Interviewer: The target is a DUF2283 domain-containing protein from a marine sediment metagenome, possibly a single domain of it: MIKHVEYDRKANAIYIYFSDKAVAHTKKLDDMRYIDYDSEDAIVGVELLRVNDAVITDNLPNRAEIERALANKGIRAYA

The starting design is a nanobody, numbered sequentially along its chain: EVQLVESGGGLVQAGGSLRLSCVASGIDLSRRMAAWYRQPPGNERDWVATILRAATVYADSVKGRFTVSRDNAKNTLYLQMNSLEPEDTATYYCWDFYHEIWGQGTLVTVSS

Structure prediction before any mutation:
Amino acid sequence: MIKHVEYDRKANAIYIYFSDKAVAHTKKLDDMRYIDYDSEDAIVGVELLRVNDAVITDNLPNRAEIERALANKGIRAYA
Amino acid sequence: EVQLVESGGGLVQAGGSLRLSCVASGIDLSRRMAAWYRQPPGNERDWVATILRAATVYADSVKGRFTVSRDNAKNTLYLQMNSLEPEDTATYYCWDFYHEIWGQGTLVTVSS
């Protein structure tokens, strides 16, 4: 469940966070998408870049929830 | 309660370097997007850079010269400024996206 969304329109970047736990490691899906995990491999957050080019949601955790959050910010998403 | 304190500004010659610090209290910057902005004398605040957890995005005017980093143990955000130019003269602020607050700023003056 998404706890908060931070959107910087100047940087064209979004951070979606799922917990308040510390990040232990990060998985890079590609140059525009990163998934942050805690020490127990639970999701902490998702980093999305270049969001004005639309966001690819394939392989993101909680994909439907993230797609709704992006739509609420006016950001296009596709698989 | 929630406070951001910038420091490290000063007078520097063109071509020189400075490192700015932003120390946070009342919030944990390691889990938040944060940004550096600057306000040149007599002008509006301009965006400089934004840092996420793994990624950092820079304004075109500072790319290759400025680097953002953080020290999570000290709850501190840094701005390393190299190859400074007179147009970099400004008061530099850090910004917290969650509480929408600014620090008080630190003045950087770059002389030719």
């Amino acid at each position: 469940m998404i706890k908060h969304v931070e959107y910087d329109r100047k940087a064209n970047a979004i951070y979606i966070y799922f917990s308040d736990k510390a990040v232990a490691h990060t998985k890079k899906l590609d140059d525009m998408r990163y998934i942050d995990y805690d020490s127990e491999d639970a999701i902490v957050g998702v980093e999305l870049l270049r969001v004005n080019d639309a966001v690819i949601t394939d392989n993101l955790p909680n994909r439907a929830e993230i797609e709704r959050a992006l739509a609420n910010k006016g950001i296009r998403a596709y698989a | 309660e929630v406070q951001l304190v910038e420091s490290g500004g000063g007078l520097v010659q063109a071509g020189g370097s400075l490192r700015l610090s932003c120390v946070a209290s009342g919030i944990d910057l390691s889990r938040r997007m944060a940004a550096w902005y600057r306000q040149p004398p007599g002008n509006e605040r301009d965006w400089v850079a934004t840092i996420l957890r793994a990624a950092t995005v820079y304004a075109d005017s500072v790319k290759g010269r400025f680097t953002v980093s953080r020290d999570n143990a000290k709850n501190t955000l840094y701005l390393q400024m190299n190859s400074l130019e007179p147009e970099d003269t400004a008061t530099y602020y850090c910004w917290d996206f969650y509480h929408e607050i600014w620090g008080q700023g630190t003045l950087v003056t770059v002389s030719s």

How does it sit?

Designer: Mostly against the target's strands. In CDR1, M33 makes a backbone hydrogen bond to target E6, while R31 reaches a target loop. CDR2 residues 53 to 55 make backbone hydrogen bonds to target E47, and CDR3 lies by target H4, E6 and D8. All structures and binding changes here are computed predictions, unconfirmed by measurement.

Interviewer: What does V57Y do? This CDR2 valine rests against target A11.

Designer: Predicted affinity decreases sharply. The tyrosine still touches only A11, so its ring may be too bulky beside that loop. The start remains the parent, the design each variant is built on and compared with.

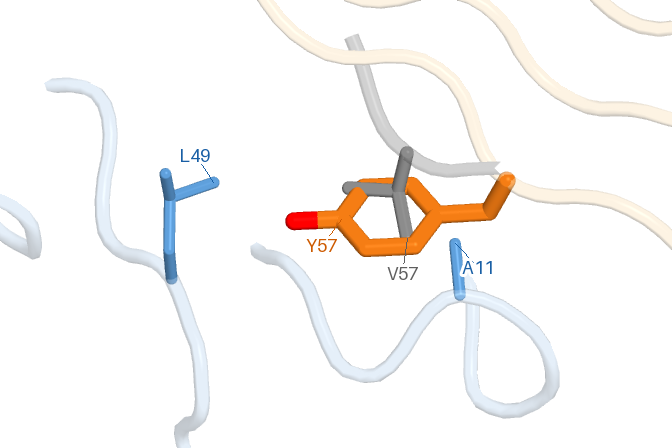
V57Y beside target A11 and L49, with the old side chain gray, the new one orange and target residues blue. Here and below, any dashes link polar atoms that lie close in one sampled model; the description keeps to bonds found in a majority of the models.

Interviewer: And A54W? The CDR2 alanine touches target Y34 and bonds through its backbone to E47.

Designer: It is predicted to be neutral. Tryptophan keeps those contacts, reaches target T26 and hydrogen-bonds to D36. There seems to be room, but filling it brings no evident gain.

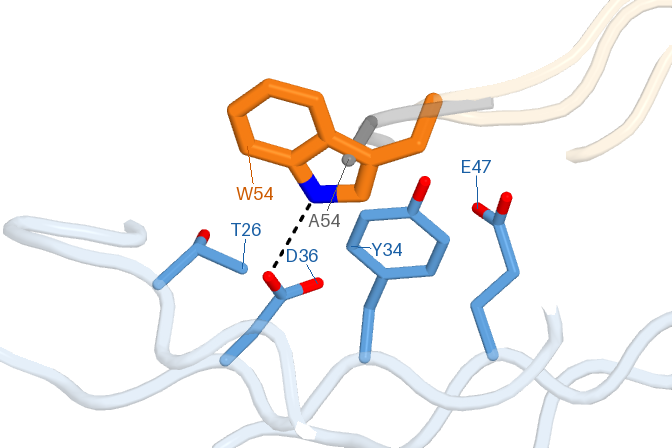
A54W with target T26, Y34, D36 and E47.

Interviewer: What about V57N, replacing that valine against target A11?

Designer: Predicted binding is weaker. Asparagine hydrogen-bonds to the A11 backbone, but binder T50 loses its hold on target D8. Taken with the tyrosine result, this suggests a compact, nonpolar side chain suits the spot.

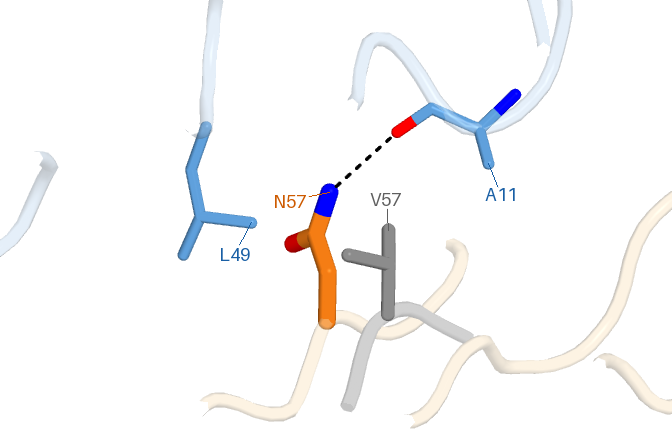
V57N with target A11 and L49.

Interviewer: Next is L29I/R32H in CDR1. L29 has no lasting target contact, and R32 hydrogen-bonds to target Y17.

Designer: This variant scores above the parent and replaces it. H32 keeps the bond to Y17, I29 stays off the target, and binder A55 now touches target Y34. These contacts don't clearly explain the gain, and neither mutation can be credited alone.

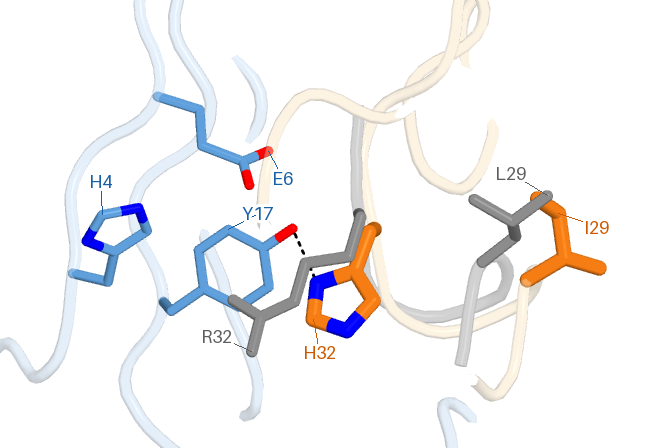
L29I/R32H with target H4, E6 and Y17.

Interviewer: How does M33Y fare? Besides its backbone bond to target E6, the methionine lies against E6, Y7, D8 and Y15.

Designer: Predicted affinity is essentially unchanged. Tyrosine keeps the backbone bond and adds hydrogen bonds to target E47 and the I14 backbone. Binder L52 loses contact with target E47 and L49, so gains and losses may cancel.

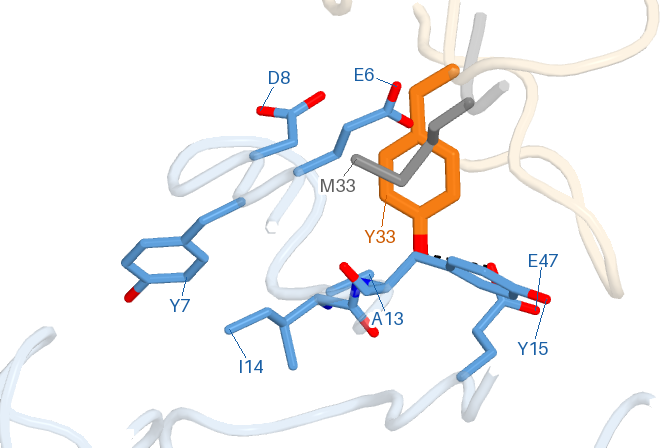
M33Y with target E6, Y7, D8, A13, I14, Y15 and E47.

Interviewer: And A55E/Y98M? A55 touches target Y34 and L49 and bonds to E47, while Y98, in CDR3, touches target H4.

Designer: The pair scores about level with the parent. E55 adds a hydrogen bond to Y34, and M98 keeps H4 while making a backbone bond to target E6. Extra hydrogen bonds apparently need not bring a net benefit.

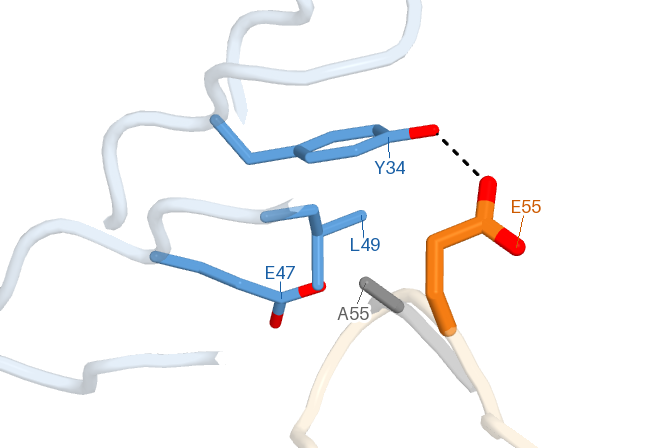
A55E with target Y34, E47 and L49.

Interviewer: What happens with F97Y? That CDR3 ring lies against target E6 and D8.

Designer: The predicted effect is negative. Tyrosine keeps E6 but loses D8, and its hydroxyl finds no steady partner. A still longer ring may fit poorly beside these acidic residues.

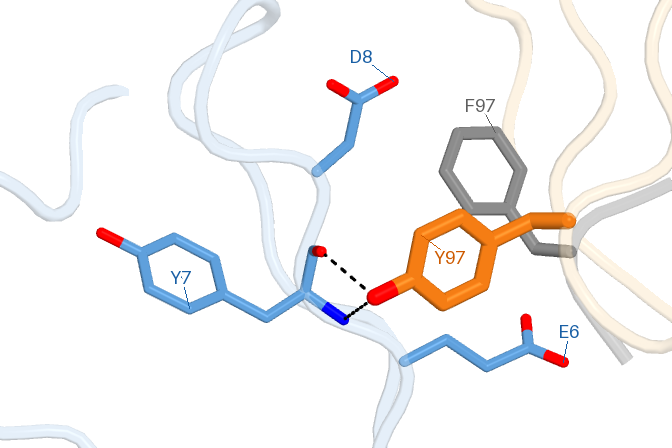
F97Y with target E6, Y7 and D8.

Interviewer: Then L52I/R53K in CDR2. L52 touches target A13, Y15, E47 and L49. R53 hydrogen-bonds to Y15 and E47 and also touches V23 and D36.

Designer: Predicted binding is about the same. I52 gives up L49, while K53 loses V23 and the Y15 hydrogen bond but keeps the backbone bond to E47. The lost contacts may contribute little.

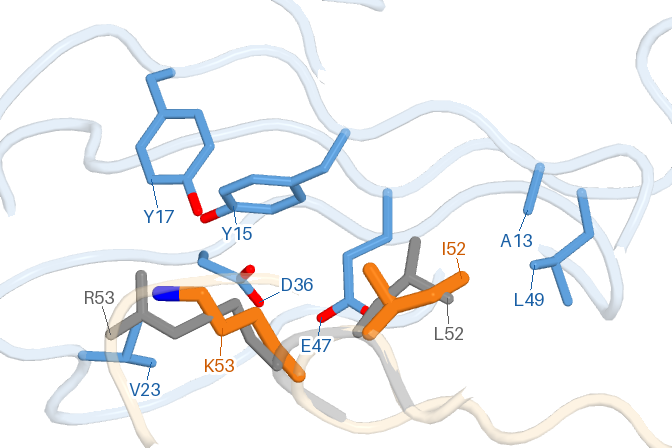
L52I/R53K with target A13, Y15, Y17, V23, D36, E47 and L49.

Interviewer: What of M33I, where methionine spans target E6, Y7, D8 and Y15?

Designer: It is predicted to be deleterious. Isoleucine still touches E6 and Y15 but loses the others, along with the backbone bond to E6. Branching next to the backbone may disturb a bond that methionine and tyrosine both preserve.

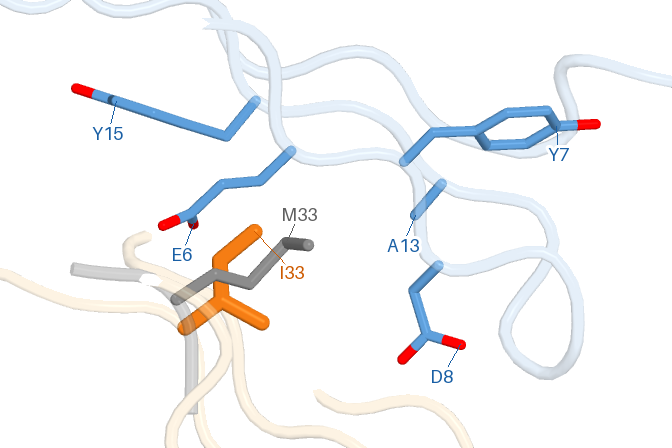
M33I with target E6, Y7, D8, A13 and Y15.

Interviewer: And R53V? The arginine sits among target Y15, V23, D36 and E47, hydrogen-bonding to Y15 and E47.

Designer: Predicted affinity increases, making this the new parent. Valine loses the Y15 hydrogen bond but keeps all those neighbors and the backbone bond to E47. Despite the nearby acids, positive charge seems unnecessary. A short side chain may settle here more easily than arginine or lysine.

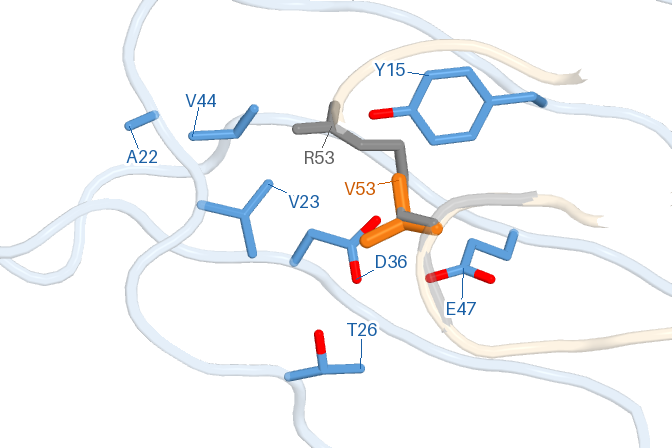
R53V with target Y15, A22, V23, T26, D36, V44 and E47.

Interviewer: How about Y98W, at the tyrosine against target H4?

Designer: The predicted effect is negligible. Tryptophan keeps H4 and reaches target Y17, while binder L52 loses target L49. The larger ring seems to be merely tolerated.

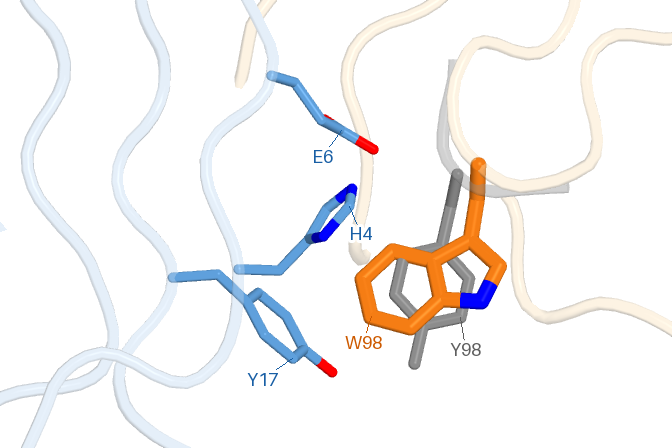
Y98W with target H4, E6 and Y17.

Interviewer: What does V53N do? The valine contacts target Y15, V23, D36 and E47.

Designer: It scores about the same, so valine stays. Asparagine trades the Y15 contact for hydrogen bonds to target T26, D36 and E47, and retains the backbone bond. That suggests compactness matters more here than polarity.

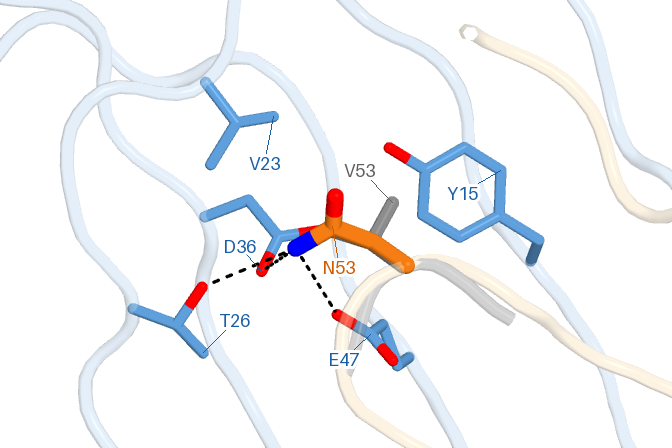
V53N with target Y15, V23, T26, D36 and E47.

Interviewer: And F97N, replacing the ring against target E6 and D8?

Designer: Predicted binding is stronger, and this becomes the parent. Asparagine only grazes target E6, Y7 and D8, while binder Y98 gains target E6 and binder M33 swaps target Y7 for A13. Removing a ring from beside the acids may ease their solvation or let neighbors settle.

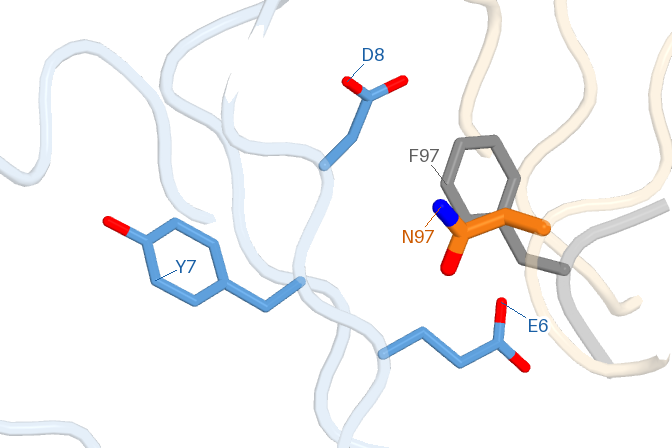
F97N with target E6, Y7 and D8.

Interviewer: Next is H32M/T50G. In this parent, H32 hydrogen-bonds to target E6, and T50, in CDR2, hydrogen-bonds to target D8 and touches A11.

Designer: The variant scores below the parent. Neither new residue keeps a lasting target contact, and binder M33 loses its backbone bond to E6. Losing polar partners for those acids is a plausible cause, though the two mutations can't be separated.

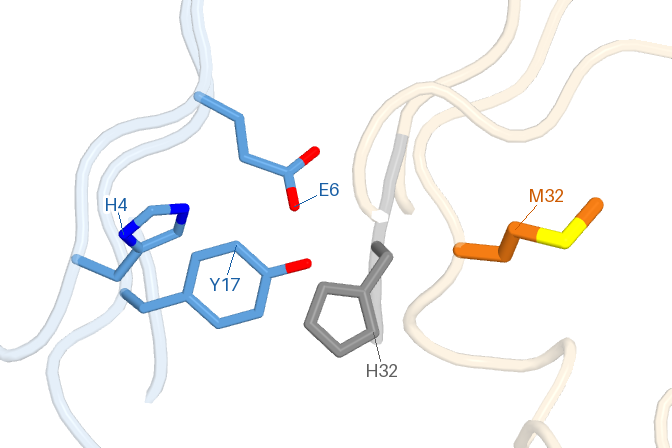
H32M with target H4, E6 and Y17.

Interviewer: What about N97F/Y98F? N97 brushes target E6, Y7 and D8, and Y98 lies against H4 and E6.

Designer: Predicted affinity decreases. F97 meets D8, and F98 keeps H4 but loses E6. This agrees with rings being unfavorable at 97, although Y98F may contribute too.

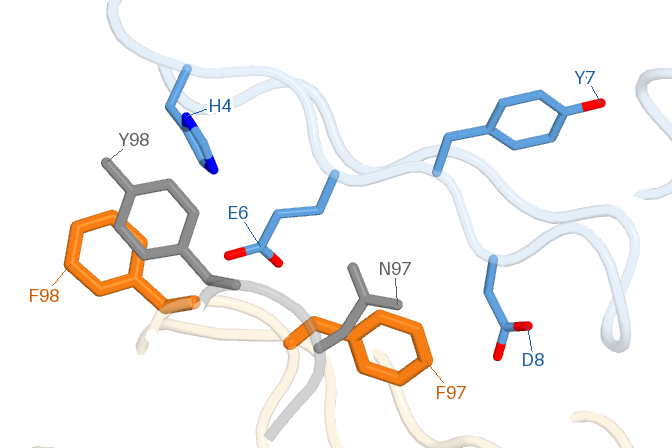
N97F/Y98F with target H4, E6, Y7 and D8.

Interviewer: And L52I alone? The leucine now touches target A13, Y15 and E47.

Designer: It is predicted to be neutral. Isoleucine loses A13 but keeps Y15 and E47, so either aliphatic shape seems to serve.

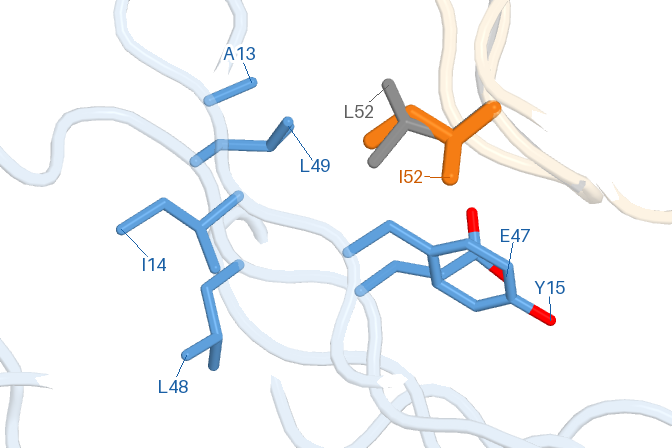
L52I with target A13, I14, Y15, E47, L48 and L49.

Interviewer: Which design comes out best overall?

Designer: The one carrying L29I/R32H/R53V/F97N. It scores far above the start, and its interface is predicted with confidence. Its sequence is: EVQLVESGGGLVQAGGSLRLSCVASGIDISRHMAAWYRQPPGNERDWVATILVAATVYADSVKGRFTVSRDNAKNTLYLQMNSLEPEDTATYYCWDNYHEIWGQGTLVTVSS

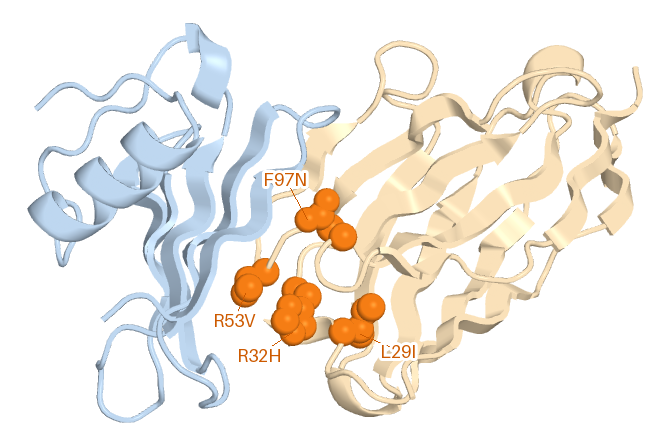
The final complex, with the target pale blue, the binder pale orange and side chains that differ from the start as orange spheres.

Interviewer: So what does this target want from a binder?

Designer: The predictions favor preserving the backbone hydrogen bonds from binder 33 to target E6 and from binder 53 to 55 to target E47. Methionine or tyrosine suits 33, and leucine or isoleucine suits 52, both beside target Y15. Histidine at 32 and threonine at 50 supply polar partners for target E6 and D8, though their evidence comes from paired mutations. Binder R31 and W47 hold the flanking target loops but are never varied.

The predictions also favor a compact residue at 53, valine or asparagine, with asparagine at 97 and valine at 57. They argue against rings at 97, isoleucine at 33, and tyrosine or asparagine at 57. Extra bulk at 54 or 98 is tolerated but brings no predicted gain.